The starting design is a 74-residue minibinder modelled against 1-pyrroline-5-carboxylate dehydrogenase from Gammaproteobacteria. Nothing here rests on a binding measurement: the structures and the effects are all predictions.

Target sequence: MIKQIFSVDLYIRIYANKYIIRDITNPAAPEQTFESPDAFTTERLLVGRFSVGESVLKNAIKVFCSKKWLTPSPRVLIQPMDMTEGGLSEVEDRLFRELALGAGARKVVIWVGKELSVIEAQEKLDTKG

Starting design: SDEVLERFLRYTGDIPTFIFHDGPDMSATLRITYDENGDPVLSVTPEKGDASAAEIARRVRTRLRAAIAAIEAQ

Computed backbone of the complex, before any changes:
């Protein structure tokens, strides 16, 4: 099926003013770092300047979706790596979901915790559907 | 009704959005929604390049026709 042949699954770690993205559909490829030219992290919010963070993420996602003339929008696992003390509030969870959806994802899973292996990230994307 | 789009959706299932490229200098986001009658509608958001949404939609439909024909010939 077309869906199975060119699906793209991405594991995105969010740090201050940058994203580190791994294509878990192609795990042999190295992860890529996308630094924001303008700050999106503010004193109290990892993605405080939403439009800046969304724009950078949208461009980053396109790097993984440009190899074929048509690609389904990716499934995306978001892991904030900072400012997560006490876990995510409902507002923060919605922020990250809207960020990923606005950047081009068709499905979003949020994870807070230890950095995941490819297998663990794939499992998270498969169970939240 | 948009026959090409309807046939394409039979292969893609419920995926609502796609990223389209026509060479390195043109890209667009494609969104599939359904109108009040339940018919699929293709919406095009140009991302890179100078082509209009209408021209991109035309290119998309041309390539979809070719892709569907290739799949159904198998």
């Amino acid at each position: 099926m077309i869906k199975q042949i060119f699906s793209v699954d991405l594991y995105i770690r969010i740090y201050a003013n940058k994203y580190i993205i791994r294509d878990i559909t192609n795990p042999a490829a190295p992860e890529q770092t996308f630094e924001s030219p303008d700050a999106f992290t503010t004193e109290r919010l990892l993605v405080g300047r939403f439009s800046v963070g969304e724009s950078v993420l949208k461009n980053a996602i396109k790097v993984f979706c440009s190899k074929k003339w048509l690609t389904p929008s990716p499934r995306v696992l978001i892991q904030p790596m900072d400012m997560t003390e006490g876990g995510l509030s409902e507002v923060e969870d919605r922020l990250f979901r809207e960020l990923a959806l606005g950047a081009g994802a068709r499905k979003v899973v949020i994870w807070v915790g230890k950095e995941l292996s490819v297998i663990e990230a794939q499992e998270k994307l498969d169970t939240k559907g | 009704s948009d026959e090409v789009l309807e046939r394409f959706l039979r292969y893609t299932g419920d995926i609502p959005t796609f990223i389209f490229h026509d060479g390195p200098d043109m890209s667009a986001t494609l969104r599939i929604t359904y109108d009040e009658n339940g018919d699929p509608v293709l919406s095009v958001t140009p991302e890179k390049g100078d082509a209009s949404a209408a021209e991109i939609a035309r290119r998309v439909r041309t390539r979809l026709r070719a892709a569907i024909a290739a799949i159904e010939a198998q």

The binder's first strand lies along target residues Trp69 to Ser73. Binder Thr17, Ile19 and His21 form backbone hydrogen bonds with target Ser73, Thr71 and Trp69, respectively, while binder Phe18 and Phe20 cover the same stretch. In the preceding loop, Ile15 rests against target Pro72 and Arg106. The first helix sets Phe8 on target Leu70 and Tyr11 on target Ile2. The second brings Arg63 and Leu64 to target Trp69, and Ile71 to target Ile2.

## Step 1: Positions 7 and 19

Arg7→Lys and Ile19→Gln together score about level with the starting design, which remains the running best. Position 7, in the first helix, has no lasting target contact with either side chain. On the strand, glutamine keeps the contact with target Cys65 and the backbone bond to Thr71. It adds a hydrogen bond to target Ser73, which may only repay the cost of taking an amide out of water.

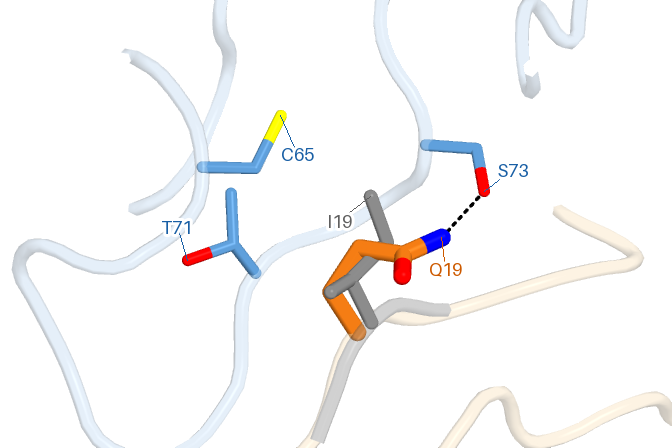
Ile19→Gln beside target Cys65, Thr71 and Ser73, with the old side chain gray, the new one orange and target residues blue. Here and below, any dashes link polar atoms that lie close in one sampled model; the description keeps to bonds found in a majority of the models.

## Step 2: Positions 21 and 63

With His21→Phe and Arg63→Gln, predicted binding is essentially unchanged, and neither is kept. Phenylalanine replaces histidine's hydrogen bond to the target Cys65 backbone with packing against that residue, possibly an even trade. Glutamine lies against target Trp69 as arginine did.

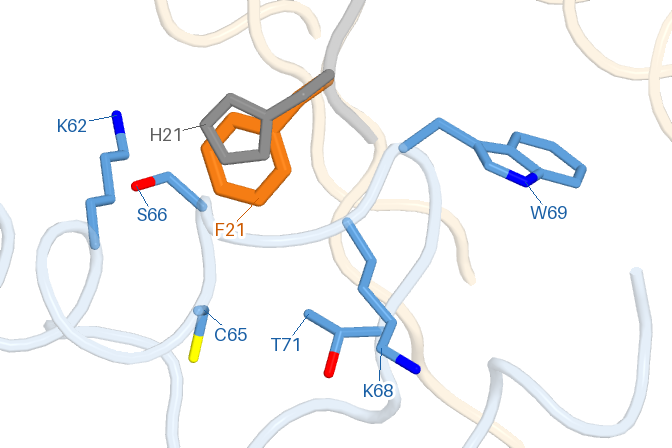
His21→Phe near target Cys65, Ser66 and Trp69.

## Step 3: Position 12

Thr12→Phe performs much like the running best in silico and is set aside. Threonine has no stable contact from this first-helix position, whereas the ring reaches target Ile2, Lys3 and Phe6. Touching more of the target does not by itself improve the prediction.

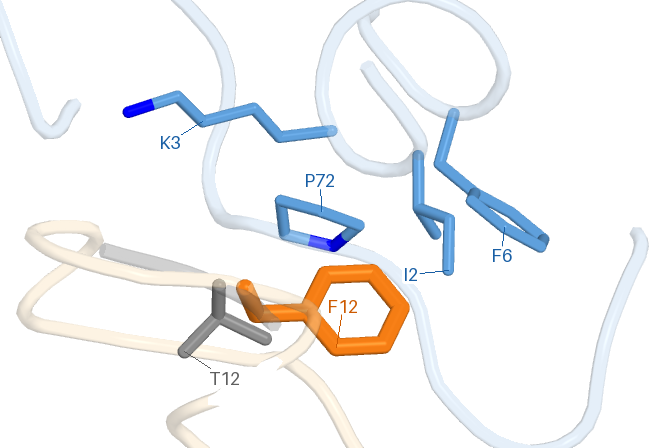
Thr12→Phe with target Ile2, Lys3, Phe6 and Pro72.

## Step 4: Position 47

Glu47→Asp leaves the modelled interaction about as strong as before, so glutamate stays. From the third strand it only grazes target Lys58 and Lys62, and the shorter aspartate holds no contact. So marginal an interaction probably offers little to lose.

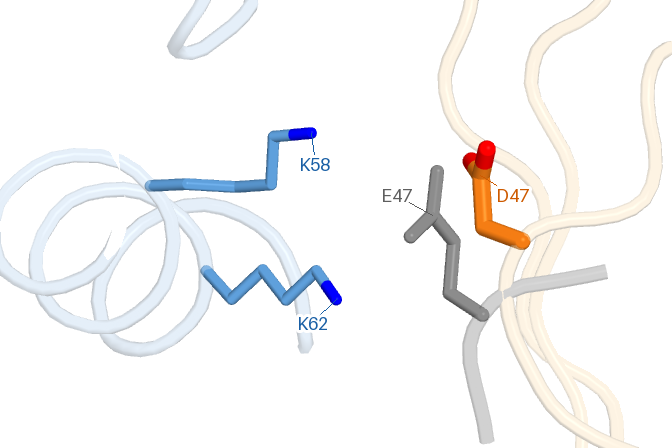
Glu47→Asp with target Lys58 and Lys62.

## Step 5: Position 71

Ile71→Leu is predicted to bind about as tightly as the running best and is not adopted. Both isomers meet target Ile2 from the second helix, suggesting that this contact is indifferent to where the side chain branches.

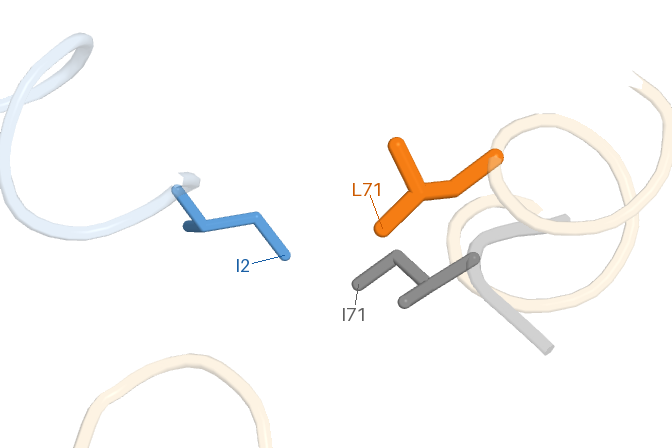
Ile71→Leu next to target Ile2.

## Step 6: Position 64

Leu64→Phe is predicted to weaken binding and is dropped. Either side chain rests on target Trp69, so the contacts do not explain the loss. The larger, stiffer ring may fit less comfortably between the second helix and the target.

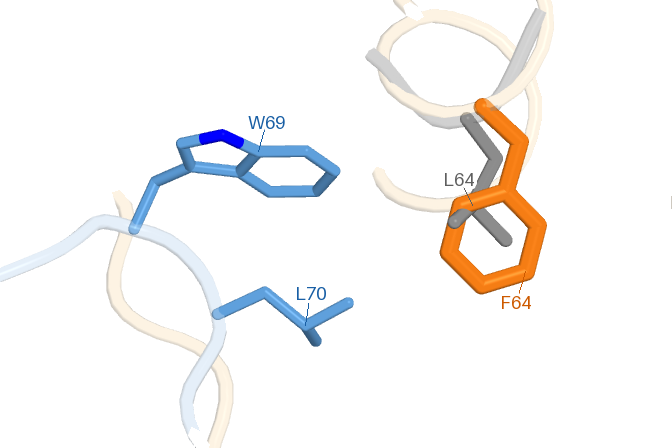
Leu64→Phe beside target Trp69 and Leu70.

## Step 7: Position 19

Ile19→Met scores above the starting design and becomes the running best. Methionine preserves the backbone bond to target Thr71 and the contact with Cys65, and also reaches target Gly104. Its longer, unbranched side chain probably follows this largely nonpolar patch more closely than isoleucine can.

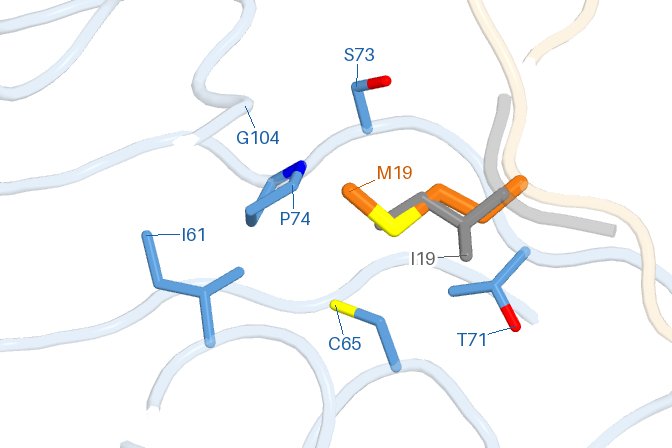
Ile19→Met among target Ile61, Cys65, Pro74 and Gly104.

## Step 8: Position 21

With His21→Tyr the modelled interaction gets stronger, and the substitution is carried forward. Tyrosine retains the backbone bond to target Trp69 and the contact with Ser66, while extending over Lys62 and Cys65. Nearby, binder Met19 picks up target Pro74, and binder Phe20 meets target Leu70. Reaching Lys62 may be what matters, since the phenylalanine in step 2, tried alongside another substitution, makes no such contact and brings no gain.

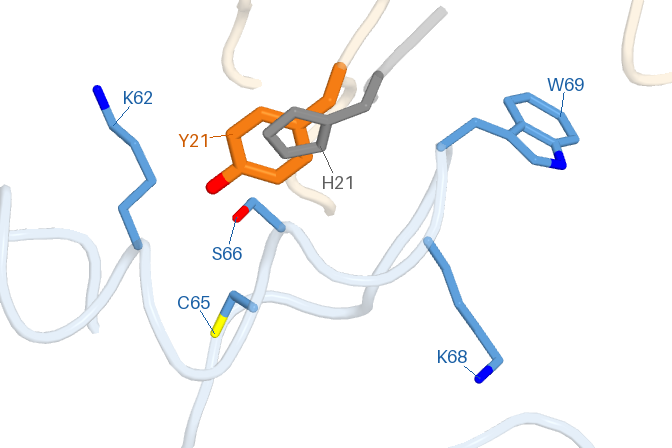
His21→Tyr near target Lys62, Cys65, Ser66 and Trp69.

## Step 9: Position 12

Thr12→Phe, now on the design carrying Met19 and Tyr21, underperforms in silico and is discarded. Threonine only brushes target Ile2 and Ile5. The ring settles on Ile5 and binder Tyr11 gains target Ile2, but binder Phe20 leaves target Leu70. The ring has different partners than in step 3, so its effect appears to depend on the surrounding design.

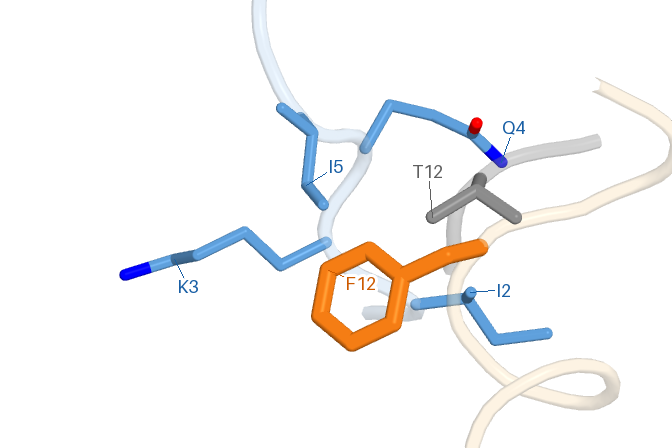
Thr12→Phe with target Ile2, Lys3, Gln4 and Ile5.

## Step 10: Position 19

The Met19→Ala variant is predicted to bind far more weakly, so methionine stays. The backbone bond to target Thr71 survives, but a methyl group cannot reach Cys65, Pro74 or Gly104, and binder Tyr21 loses target Lys62. New contacts from binder Tyr11 and Ile71 to target Ile2 do not compensate. Strand pairing alone seems insufficient when this patch is left empty.

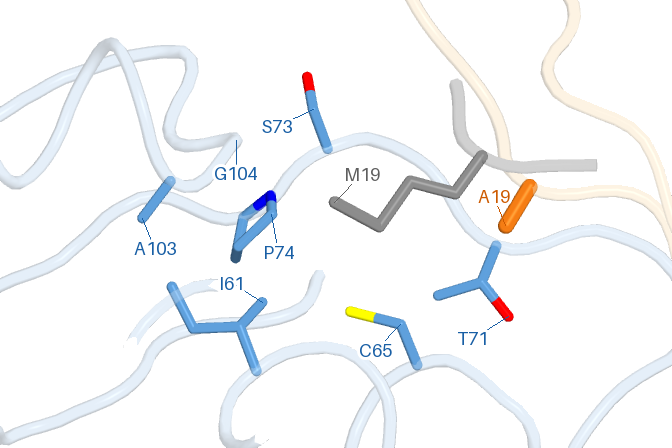
Met19→Ala among target Cys65, Thr71, Pro74 and Gly104.

## Step 11: Position 8

Phe8→Met scores on a par with the running best and is not retained. Phenylalanine sits against target Leu70, which methionine only skims. An aromatic ring at this first-helix position therefore appears dispensable.

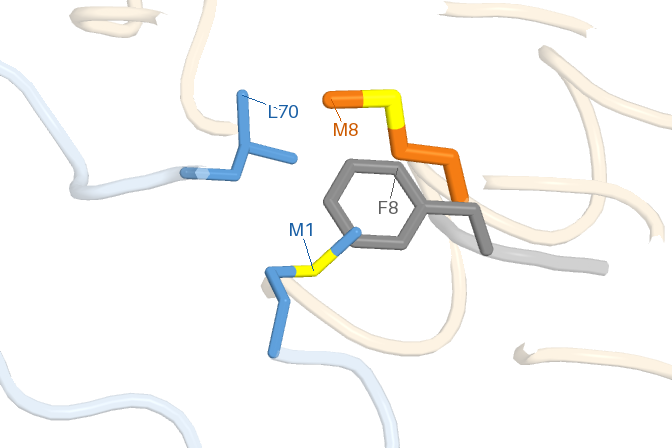
Phe8→Met with target Met1 and Leu70.

## Step 12: Positions 8 and 71

Phe8→Leu with Ile71→Glu outperforms the running best in silico, and both are kept. Leucine maintains the contact with target Leu70. Binder Ile71 has no persistent contact at this stage, whereas glutamate lies against target Met1 and Ile2 and hydrogen bonds to the backbone of Ile2 and Lys3. Binder Tyr11, Ile15 and Met19 also gain target Ile2, Arg106 and Ile61, respectively, while binder Phe20 loses Leu70. A carboxylate suits exposed backbone NH groups near a chain's start, which could explain the gain, but neither substitution is tested alone.

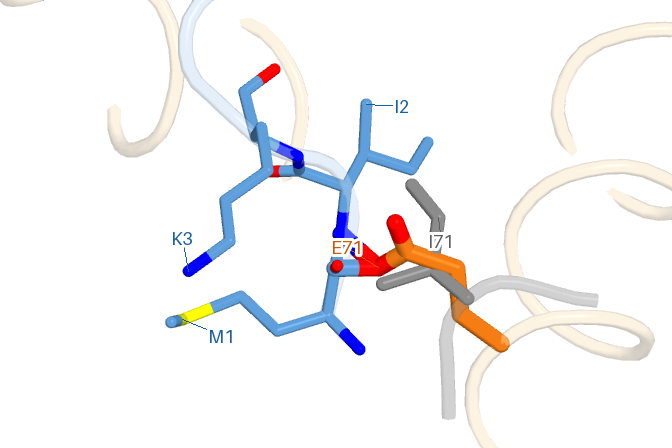
Ile71→Glu beside target Met1, Ile2 and Lys3.

## Step 13: Position 15

With Ile15→Pro the modelled interaction gets much weaker, and the running best stands. Isoleucine spans target Pro72 and Arg106 from the loop, while proline keeps only a glancing contact with Arg106. Binder Leu8 also comes away from target Leu70. Proline's short reach and constrained backbone may both disturb the approach to the first strand.

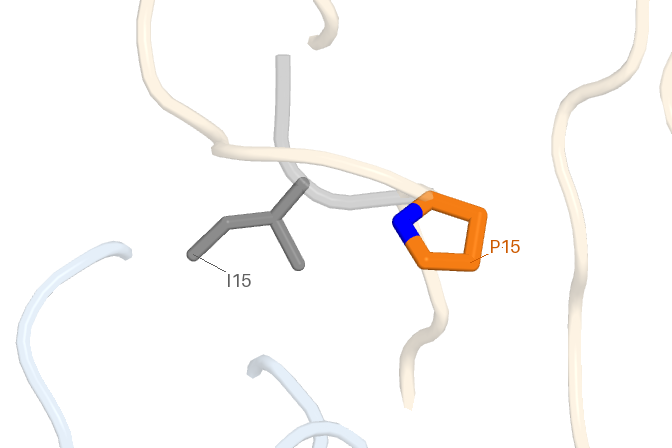
Ile15→Pro, with the old binder laid onto the new pose and no target residue near enough to draw.

## Step 14: Positions 12 and 21

Thr12→Phe combined with Tyr21→His scores below the running best, and neither goes forward. Phenylalanine gains target Ile5 and Pro72, but histidine gives up target Lys62 and Cys65, and binder Met19 loses target Ile61 and Pro74. Steps 8 and 9 give grounds to suspect both substitutions, and their shares cannot be separated.

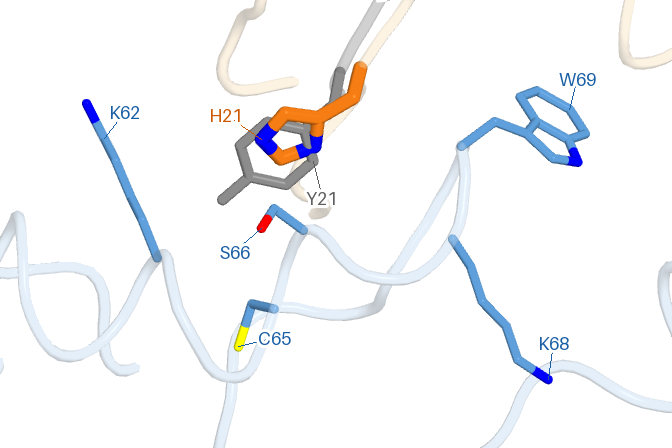
Tyr21→His near target Lys62, Cys65, Ser66 and Trp69.

## Step 15: Position 19

Met19→Lys is predicted to weaken binding greatly and is rejected. Lysine holds the backbone bond to target Thr71 but none of methionine's packing with Ile61, Cys65, Pro74 and Gly104. Length alone is evidently not enough. Neutral glutamine is tolerated in step 1, so the likely obstacle is burying a charge among nonpolar groups.

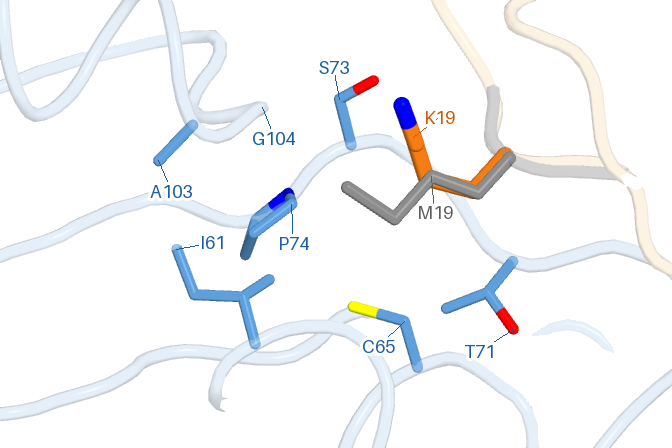
Met19→Lys among target Ile61, Cys65, Pro74 and Gly104.

## Step 16: Positions 11 and 16

The design with Tyr11→Glu and Pro16→Asp is predicted to bind more tightly and becomes the running best. Where tyrosine simply leans on target Ile2, glutamate contacts Met1 and Ile2 and hydrogen bonds to the backbone of both. Binder Glu71 loses its bond to Ile2, and binder Thr17 exchanges a hydrogen bond with target Ser73 for packing. Loop position 16 has no consistent target contact before or after. The new glutamate is the more visible explanation, though an effect of aspartate on the loop cannot be excluded.

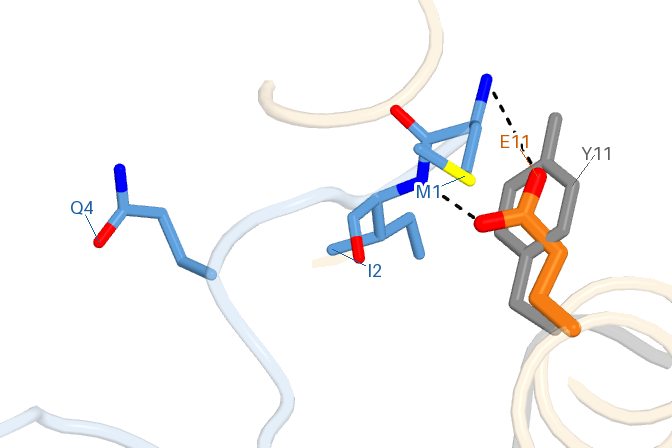
Tyr11→Glu beside target Met1, Ile2 and Gln4.

## Step 17: Position 18

Phe18→Trp underperforms the running best in silico, so phenylalanine remains. Tryptophan keeps the strand's contacts with target Leu70, Thr71 and Pro72 and adds Ile5. Binder Met19 gains target Ser73, while binder Glu11 stops packing against target Met1. The bulkier ring may displace its neighbours, but the contacts give no clear cause.

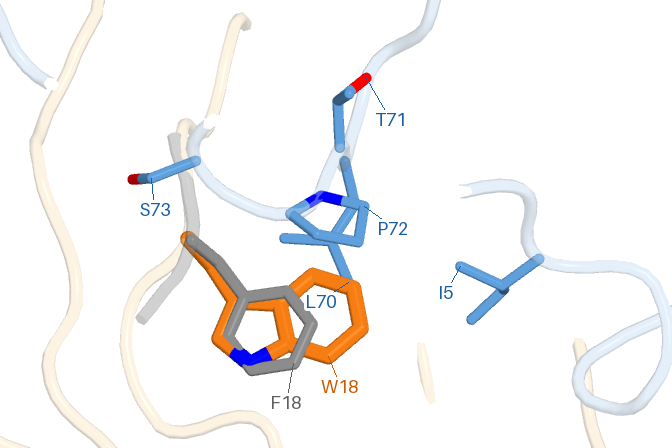
Phe18→Trp with target Ile5, Leu70, Thr71 and Pro72.

## Step 18: Position 64

Leu64→Val makes no appreciable difference to predicted binding and is not taken up. Valine still meets target Trp69, and binder Phe20 regains target Leu70. Read with step 6, this suggests that the position accepts a smaller aliphatic side chain more readily than a larger aromatic one.

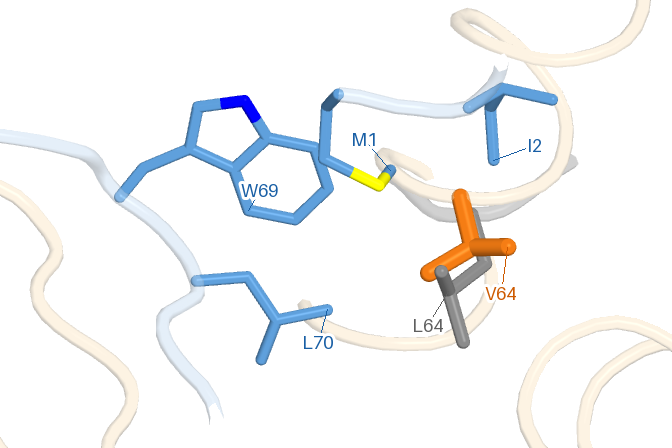
Leu64→Val with target Met1, Ile2, Trp69 and Leu70.

## Step 19: Positions 15 and 21

Ile15→Pro together with Tyr21→His scores far below the running best, and both are dropped. Histidine trades tyrosine's packing against target Lys62 and Cys65 for a hydrogen bond to the Cys65 backbone. Proline this time retains target Pro72 and Arg106, so the contacts hardly account for the size of the loss. A strained loop would fit both this result and step 13, although histidine may contribute too.

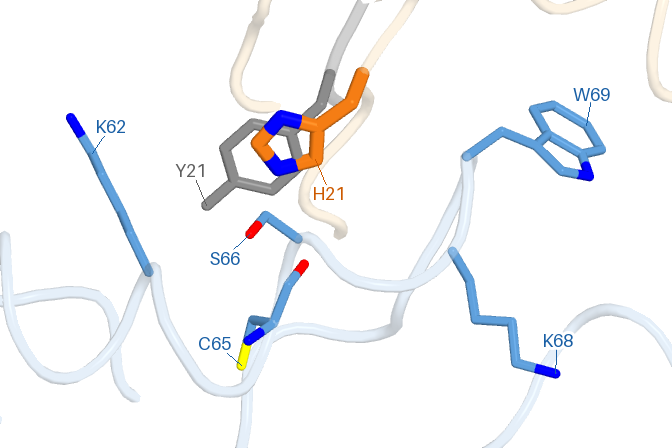
Tyr21→His with target Lys62, Cys65, Ser66 and Trp69.

## The resulting design

The best design overall comes from step 16 and is predicted to bind far more tightly than the start. It carries Phe8→Leu, Tyr11→Glu, Pro16→Asp, Ile19→Met, His21→Tyr and Ile71→Glu.

Final design: SDEVLERLLRETGDIDTFMFYDGPDMSATLRITYDENGDPVLSVTPEKGDASAAEIARRVRTRLRAAIAAEEAQ

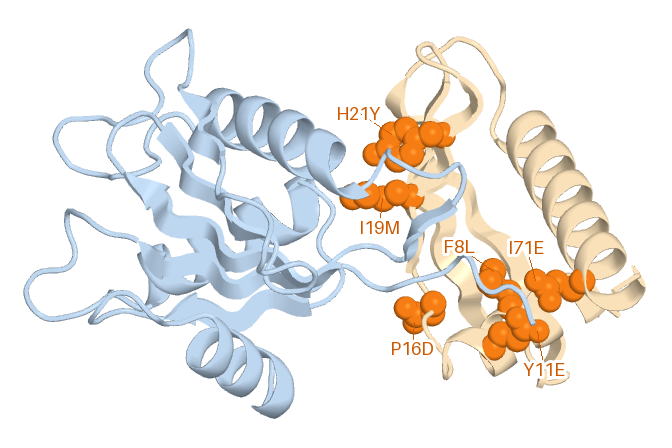
The whole final complex, with the target pale blue, the binder pale orange and the side chains that differ from the start as orange spheres.

## What this target wants

The predictions favor a binder strand paired with target Trp69 to Ser73, with side chains that cover the adjoining surface. The clearest preferences are a long, flexible, uncharged methionine at binder position 19, facing target Ile61, Cys65, Pro74 and Gly104, and tyrosine at 21, lying over target Lys62, Cys65 and Ser66. Isoleucine at 15, phenylalanine at 18 and leucine or valine at 64 support that core, while position 8 accepts several hydrophobic residues. Designs with glutamates at 11 and 71, within reach of the target's N-terminal backbone, are also favored, though each glutamate arrives with a second substitution.

The predictions disfavor alanine or lysine at binder position 19 and proline at 15 most strongly. They also argue against extra aromatic bulk at 12, 18 and 64, which is neutral at best even when it touches more of the target.